Side-chain choices in a minibinder against a DUF4488 protein

The target is a DUF4488 domain-containing protein from Bacteroidaceae, and the sequence used here may be a single domain of it.

Target sequence: MKTRSLFLWVVSLFLGVTNLLAQDVQEKIPSTLNGVWQMCFYRSSSPNVVGELKTGNSLKILSDDGRFINLVMMQTGAIIIGYGTYKQESENSYTEYVEKNLHLPQLNGGKNVMQFELEENGNLMLVKYYLKTDRNGNKIDSWCHEIWKRVEMPSAYPENIIR

Starting binder, 64 residues: NKAELKELRAEKRDELKALDDALKAVQASPEANSDAGEARKRDIRVQMGNTRNYIQSLEEEIAK

This is the structural model for those sequences.
């Protein structure tokens, strides 16, 4: 039985410190996003209190060769729910070129422009993206917000690697 | 496989119910018609719509 008293999405805006010595436009923007990311949610027992940041069962893998995979870890196994390629466009934007997205199938064969900010030395990614339509083509014109935490290699391996 | 898809569908059905409960809570609150309350209701409705669509996609995959 899950306790689901309230979901709060908190978007933290950081004033980016613009480096006035930024490199010329002719250089490619190096990827800072490769890695394994775990989706997070704020959870609170009170509707008026921003709760604790908790990790969920959704993973995003951004490979160094420009591929992405979204998957969900279920008790019975993992499901790939989306995949394609990605390209970082700027220090605050990357594009997913979506081959398949089971969650948002209106994006299949198209692209999703992700606006993001990195926090905690690049270990927390605050993402938003715009959906013009739902899967049926109805206009929804909505901003969606997600929080992703980078999964780091453990300092020790657990005794039971299957649980 | 279908077992994992069915488990995910159950999770999304639970999420949809929790979102519906949250919407009702905002609607019953003193802040329901404030700028913040209206924004919160709109956000919840978007999330409910996305969750319903996710469930539909899962049902289609399960039926294959």
């Amino acid at each position: 039985m899950k306790t689901r008293s309230l979901f709060l999405w908190v978007v933290s805006l950081f004033l980016g410190v613009t480096n006035l010595l930024a490199q010329d436009v002719q250089e490619k923007i190096p990827s800072t996003l490769n890695g394994v990311w775990q989706m997070c949610f704020y959870r609170s027992s009170s509707p008026n209190v921003v709760g604790e940041l908790k990790t969920g069962n959704s993973l995003k893998i951004l490979s160094d060769d420009g591929r992405f995979i979204n998957l969900v870890m279920m008790q019975t196994g993992a499901i790939i729910i989306g995949y394609g390629t990605y390209k970082q466009e700027s220090e605050n934007s990357y594009t997913e070129y979506v081959e398949k997205n089971l969650h948002l199938p209106q994006l299949n064969g198209g692209k999703n422009v992700m606006q993001f900010e990195l926090e905690e030395n690049g270990n927390l990614m605050l993402v938003k993206y715009y959906l013009k339509t739902d899967r049926n083509g109805n206009k929804i014109d909505s901003w969606c917000h997600e929080i992703w935490k980078r999964v780091e290699m453990p300092s020790a391996y657990p005794e039971n690697i299957i649980r | 496989n279908k077992a994992e898809l069915k488990e995910l569908r159950a999770e999304k059905r639970d999420e949809l119910k929790a979102l519906d409960d949250a919407l009702k809570a905002v609607q019953a609150s003193p802040e329901a018609n404030s700028d913040a309350g209206e924004a919160r209701k709109r956000d919840i409705r978007v999330q409910m719509g996305n969750t319903r669509n996710y469930i539909q996609s899962l049902e289609e995959e399960i039926a294959k």

The site has two main parts. In one, the target's strand residues Met74 and Ile79 flank a turn through Gln75 and Thr76, facing the binder's first helix. In the other, target loops carrying Leu102, His103, Asp134 and Arg135 face the second helix.

Every structure and binding outcome here is computed, not measured. Each step makes a change to the incumbent, the best design so far, and is judged against it.

Problem: Binder Glu61 rests against target Leu102. What follows from changing glutamate 61 to aspartate?

Solution: The variant is predicted to bind far worse, and the starting design stays. No reliable pose emerges. Since the charge is unchanged, the likely issue is aspartate's shorter reach or its poorer fit in a helix.

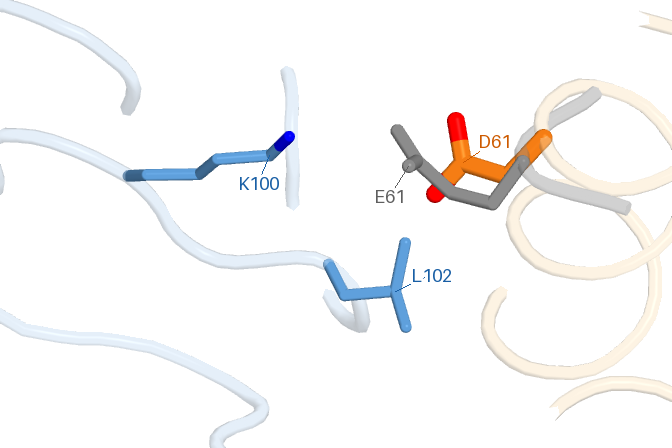
Glutamate 61 to aspartate near target Lys100 and Leu102, with the old side chain gray, the new one orange and target residues blue. Throughout, dashed lines are the polar contacts of just the one model drawn; the discussion ignores those that don't recur across predictions.

Problem: Binder Asn53 lies against target Arg135 and hydrogen bonds to it through its own backbone. How does asparagine 53 to aspartate fare?

Solution: This design is predicted to bind better and becomes the incumbent. Asp53 keeps those contacts and adds a hydrogen bond to the arginine's backbone. That bond and the attraction of opposite charges plausibly outweigh repulsion from nearby target Asp134.

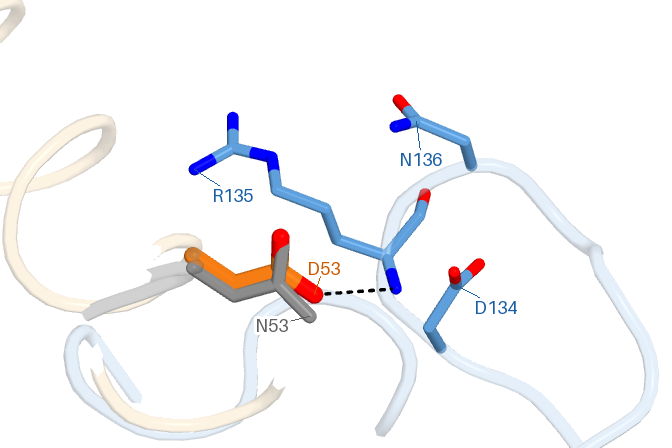
Asparagine 53 to aspartate, with target Asp134, Arg135 and Asn136.

Problem: In the first helix, binder Leu8 sits on target Met74 and Ile79. What happens on changing leucine 8 to isoleucine?

Solution: Predicted binding is worse, so leucine stays. Ile8 touches both residues and target Val72, but binder Glu4 loses target Gly77, and binder Glu7 loses target Gln75. Branching close to the backbone may disturb how the helix sits.

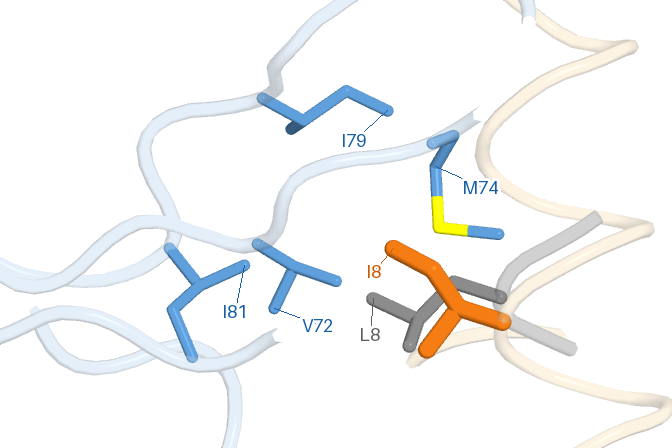
Leucine 8 to isoleucine among target Val72, Met74, Ile79 and Ile81.

Problem: On the same nonpolar patch, target Met74 and Ile79, what about leucine 8 to phenylalanine?

Solution: The result is predicted to bind far worse and is set aside. The ring also reaches target Val72. Meanwhile binder Val46 leaves target Ser142, and binder Asp43 and Asn50 hydrogen bond to target Ser45 and Ser44, respectively. The extra bulk perhaps forces adjustments across the interface.

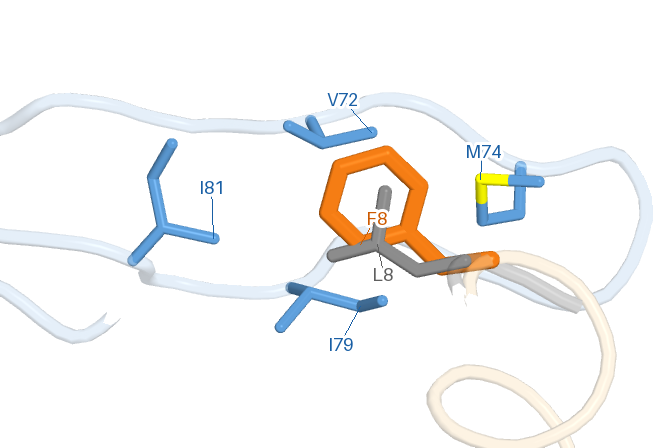
Leucine 8 to phenylalanine, with target Val72, Met74, Ile79 and Ile81.

Problem: Binder Asp53 hydrogen bonds with target Arg135, close to target Asp134. What does aspartate 53 to leucine do?

Solution: Modelled binding is far worse, and aspartate remains. The binder cannot be placed with confidence. Leucine removes the like-charge pairing, but probably sacrifices more by offering neither charge nor side-chain hydrogen bonds.

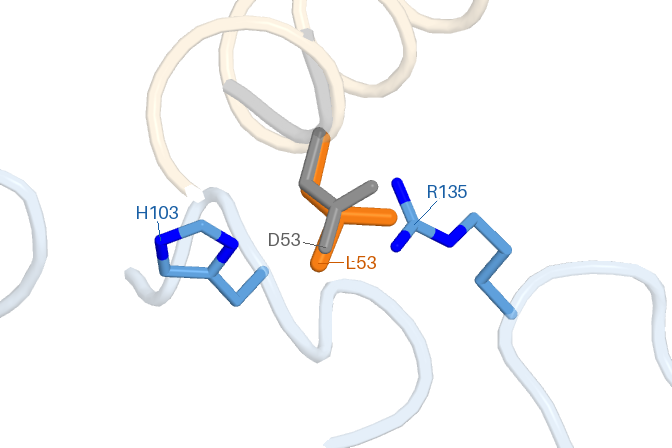
Aspartate 53 to leucine near target His103 and Arg135, with the old binder laid onto the new pose.

Problem: Binder Ser57 touches target Leu102 and hydrogen bonds to its backbone and to target Arg135. How does serine 57 to tryptophan compare?

Solution: It is predicted to bind far worse, leaving the incumbent in place. There is no dependable pose to inspect, though the large ring presumably cannot fit where the small hydroxyl bridges two loops.

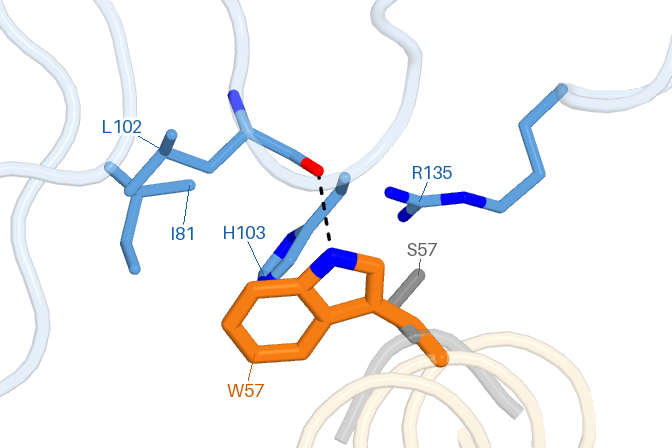
Serine 57 to tryptophan near target Ile81, Leu102, His103 and Arg135, with the old binder overlaid on the new pose.

Problem: At that same position between target Leu102 and Arg135, what comes of serine 57 to leucine?

Solution: This variant too is predicted to bind far worse, and serine is kept. The pose is again uncertain. Nonpolar surface apparently cannot substitute for serine's small size and hydrogen bonds.

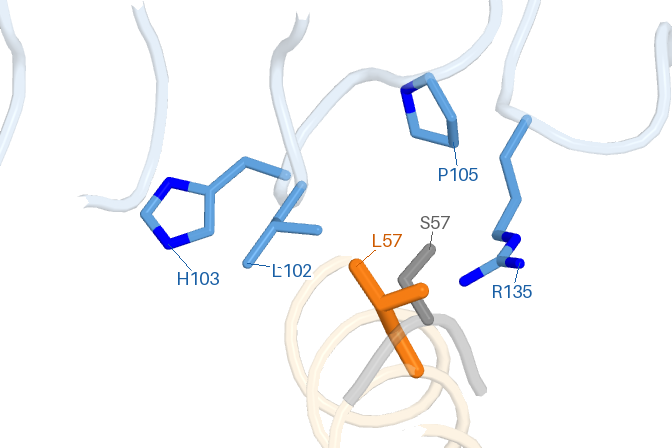
Serine 57 to leucine, with target Leu102, His103, Pro105 and Arg135.

Problem: Binder Asp53 holds target Arg135 by hydrogen bonds and packing. What is the effect of aspartate 53 to tyrosine?

Solution: Far worse binding is predicted, so the change is dropped. Tyr53 hydrogen bonds to target Asp134 and leans on it and Arg135, but the bonds to the arginine vanish. Binder Leu5 and Val46 also lose target Ile79 and Ser142, respectively. A compact, acidic partner seems to suit this loop best.

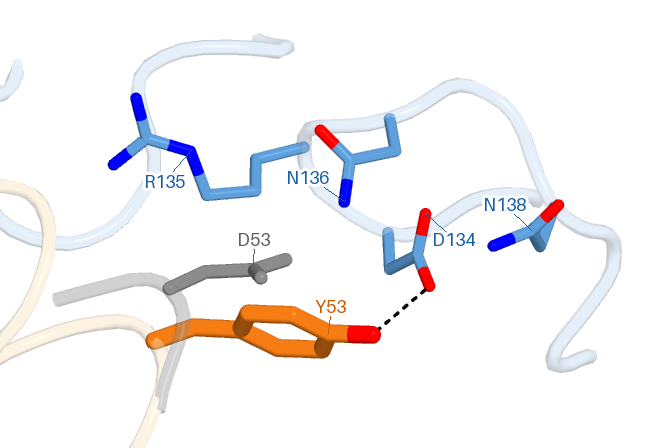
Aspartate 53 to tyrosine, with target Asp134, Arg135, Asn136 and Asn138.

Problem: Near the start of the first helix, binder Glu4 lies over target Thr76, Gly77 and Ile79. What about glutamate 4 to proline?

Solution: The proline design is predicted to bind better and takes over as incumbent, retaining Asp53. Pro4 touches the same residues. Binder Ala3 gains target Thr76 and binder Asp43 gains target Ser45, while binder Val46 leaves target Ser142. Proline is often comfortable in a helix's first turn, and may supply a rigid, nonpolar surface here.

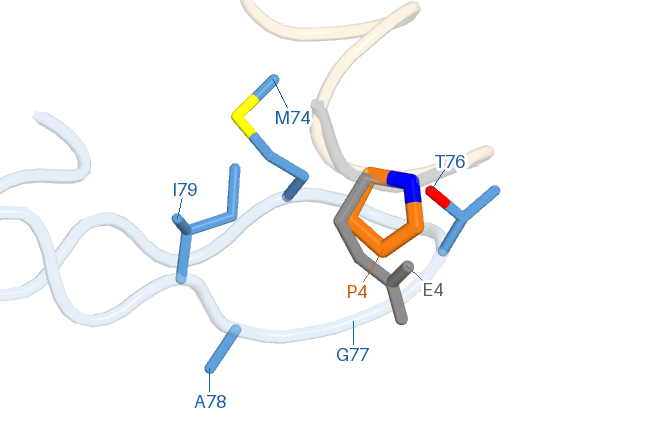
Glutamate 4 to proline beside target Thr76, Gly77 and Ile79.

Problem: In the incumbent, binder Tyr54 contacts target Leu102 and His103. What follows from tyrosine 54 to phenylalanine?

Solution: Predicted binding is about the same, and tyrosine stays. Phe54 keeps both partners and adds target Ile81 as the pose shifts, with contacts gained and lost elsewhere. The hydroxyl appears dispensable.

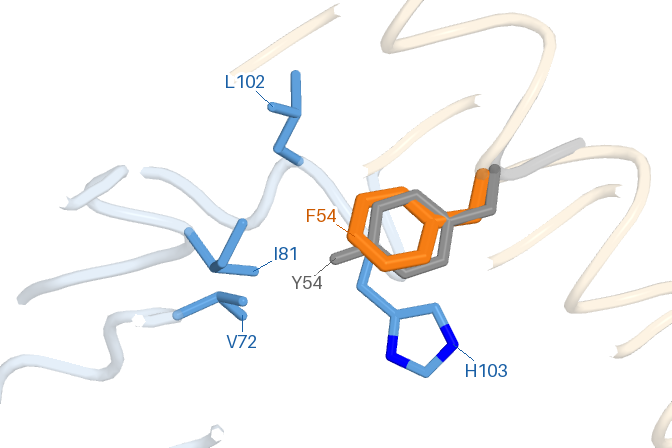
Tyrosine 54 to phenylalanine, with target Val72, Ile81, Leu102 and His103.

Problem: Binder Ala39, in the second helix, has no consistent contact with the target. How does alanine 39 to glutamate fare?

Solution: The two designs are predicted to bind about equally, so the incumbent stands. Glu39 finds no lasting partner either, suggesting that it lies outside the interface.

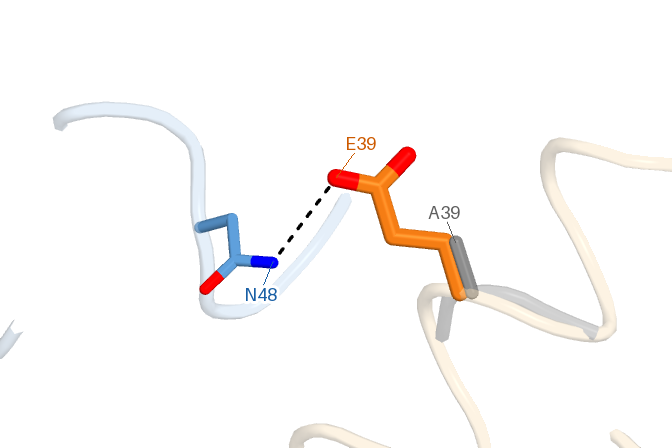
Alanine 39 to glutamate, with target Asn48.

Problem: Binder Leu8 still covers target Met74 and Ile79. What does leucine 8 to valine do?

Solution: The variant is predicted to bind far worse and is discarded. Val8 touches target Val72 and Met74 but loses Ile79, and binder Glu7 trades packing against target Gln75 for Thr76. Valine is probably too short to span the patch.

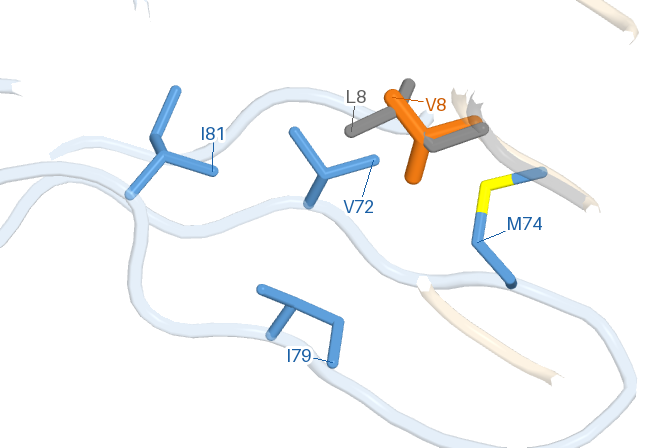
Leucine 8 to valine among target Val72, Met74, Ile79 and Ile81.

Problem: Binder Leu5 leans on target Ile79. What happens with leucine 5 to proline?

Solution: Binding is predicted to be far worse, and Leu5 is retained. No trustworthy pose is found. One residue deeper into the helix, and directly after binder Pro4, proline may distort the backbone.

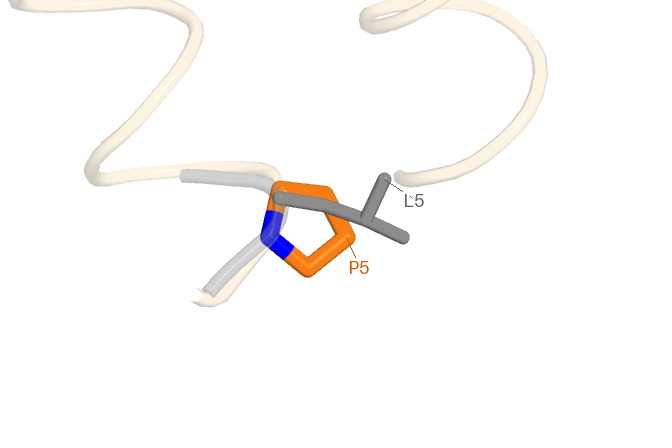
Leucine 5 to proline, with the old binder laid onto the new pose and no target residue near enough to draw.

Problem: Where binder Leu8 meets target Met74 and Ile79, what comes of leucine 8 to alanine?

Solution: This design is predicted to bind far worse, so the incumbent holds. Its placement is uncertain. Alanine favors helices, which points to lost nonpolar packing as the likely cause.

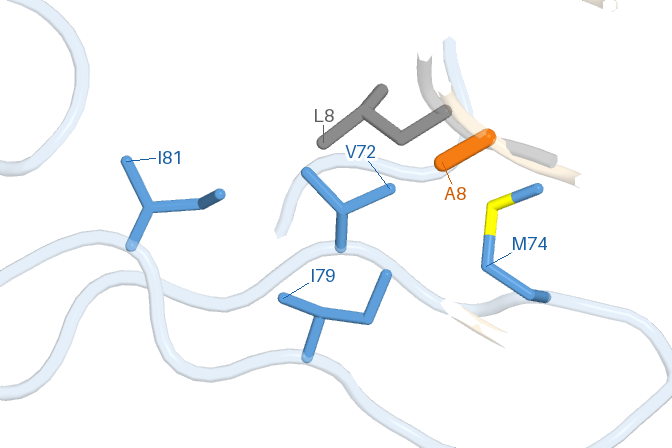
Leucine 8 to alanine, with target Val72, Met74, Ile79 and Ile81.

Problem: Binder Leu5 has target Ile79 as its partner. How does leucine 5 to glutamate compare?

Solution: It is predicted to bind about as well, and is not carried forward. Glu5 still touches Ile79, while binder Leu8 and Tyr54 gain target Val72 and Ile81, respectively. This position seems to depend more on helix geometry than on a nonpolar side chain.

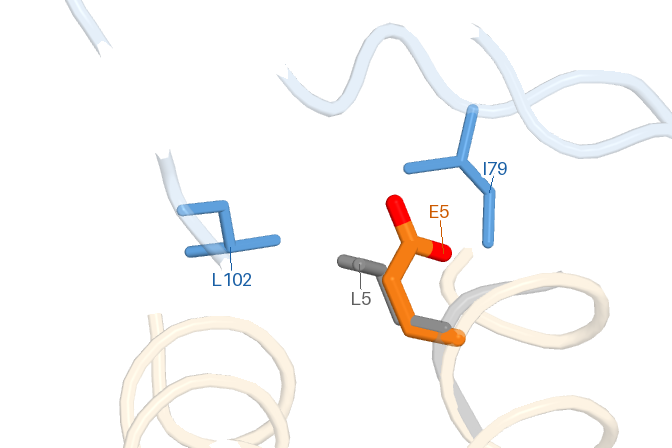
Leucine 5 to glutamate, with target Ile79 and Leu102.

Problem: In the second helix, binder Asn50 only grazes target Ser44 and Ile140. What is the effect of asparagine 50 to serine?

Solution: Computed binding is essentially unchanged, and the incumbent stays. Ser50 hydrogen bonds to target His103, which may merely repay the cost of taking polar groups out of water.

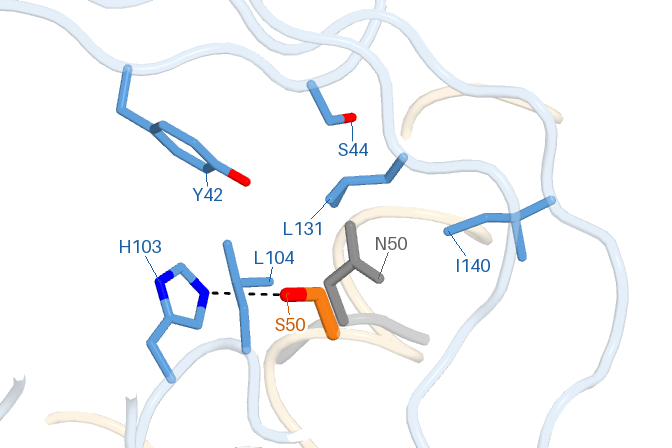
Asparagine 50 to serine near target Ser44, His103, Leu104, Leu131 and Ile140.

Problem: Binder Glu7 lies against target Met74 and Gln75, hydrogen bonding to the backbone of Gln75 and Thr76 and to the Thr76 side chain. What about glutamate 7 to lysine?

Solution: The lysine variant is predicted to bind far worse and is dropped. Lys7 keeps only Met74, and binder Ala3 loses target Thr76. The turn apparently needs a hydrogen bond acceptor, which lysine's side chain lacks.

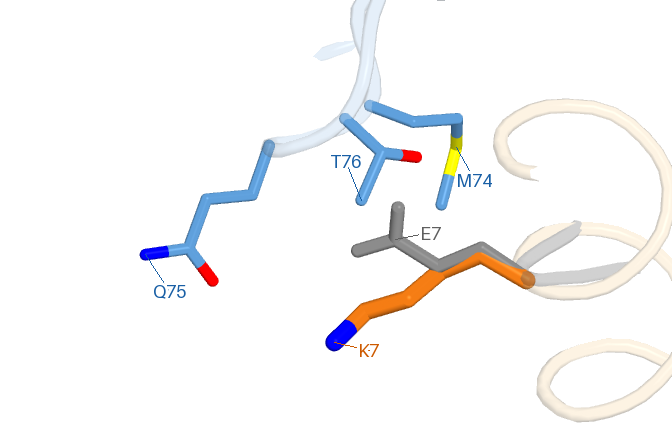
Glutamate 7 to lysine beside target Met74, Gln75 and Thr76.

Problem: Binder Asn50 remains in faint contact with target Ser44 and Ile140. What follows from asparagine 50 to isoleucine?

Solution: Better binding is predicted, and Ile50 joins Pro4 and Asp53 in the incumbent. It only brushes target His103, Leu104 and Leu131, so the contacts explain little. A nonpolar side chain may simply suit the nearby leucines.

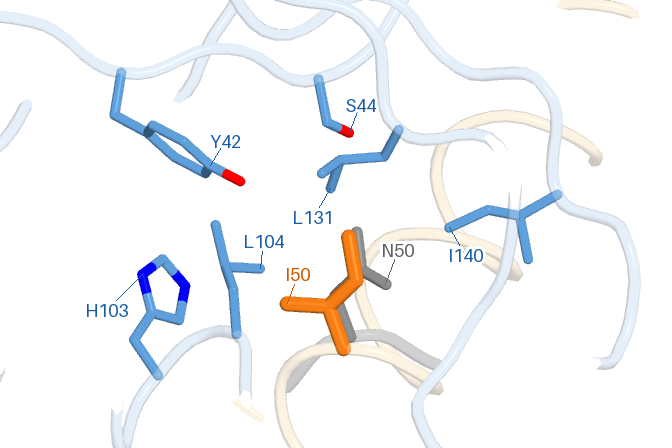
Asparagine 50 to isoleucine near target Ser44, His103, Leu104, Leu131 and Ile140.

Problem: Binder Lys12, in the first helix, has no steady partner on the target. What does lysine 12 to aspartate do?

Solution: The variant is predicted to bind worse, so lysine stays. Asp12 hydrogen bonds to target His103 and the pose shifts, rearranging the packing around target Leu102 and Leu104. Binder Asp53 loses its backbone's bond to target Arg135, and binder Glu61 loses a salt bridge with target Lys100. Those losses probably outweigh the new bond.

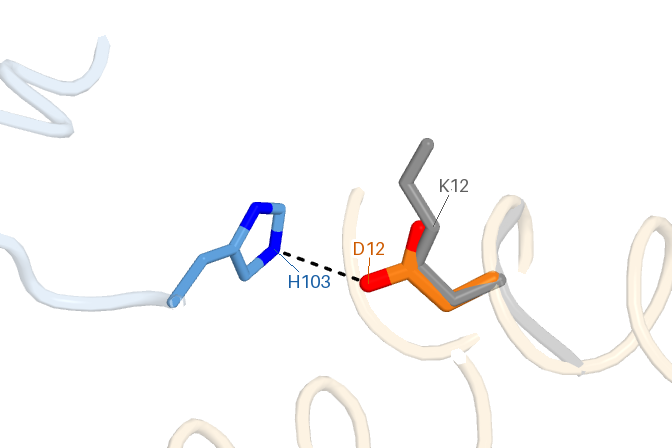
Lysine 12 to aspartate near target His103, with the old binder overlaid on the new pose.

The best design overall combines glutamate 4 to proline, asparagine 50 to isoleucine and asparagine 53 to aspartate. It is predicted to bind far better than the start, with a confidently modelled interface.

Final sequence: NKAPLKELRAEKRDELKALDDALKAVQASPEANSDAGEARKRDIRVQMGITRDYIQSLEEEIAK

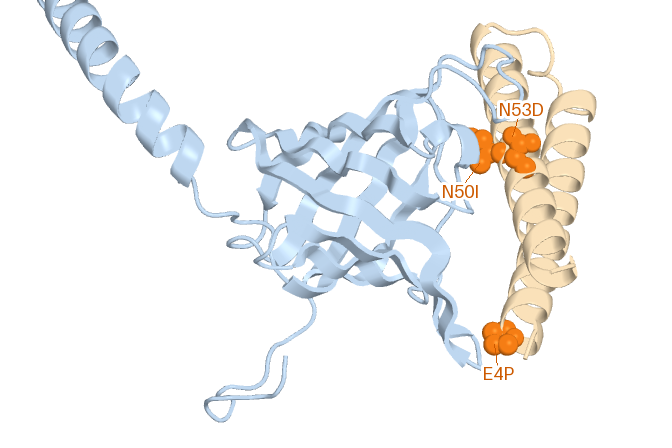
The final complex, with the target pale blue, the binder pale orange and side chains that differ from the start as orange spheres.

What, then, does this target want? On the binder's first helix, the predictions favor proline at 4 over target Thr76, Gly77 and Ile79, and glutamate at 7 to accept hydrogen bonds from the target's turn. They favor leucine at 8 on target Val72, Met74 and Ile79, ahead of the smaller, larger and differently branched alternatives tried.

On the second helix, they favor nonpolar isoleucine at 50, aspartate at 53 beside target Arg135, small polar serine at 57 between target Leu102 and Arg135, and glutamate's full length at 61, reaching target Lys100 and Leu102. Tyrosine and phenylalanine serve about equally at 54. Binder Glu11 hydrogen bonds to target Asn57 and binder Glu60 forms a salt bridge with target Arg135, though neither is tested here.

The predictions tolerate glutamate at binder positions 5 and 39. They argue against proline at 5, lysine at 7, aspartate at 12 or 61, and bulky side chains at 53 or 57. A new contact is best judged together with whatever it displaces elsewhere.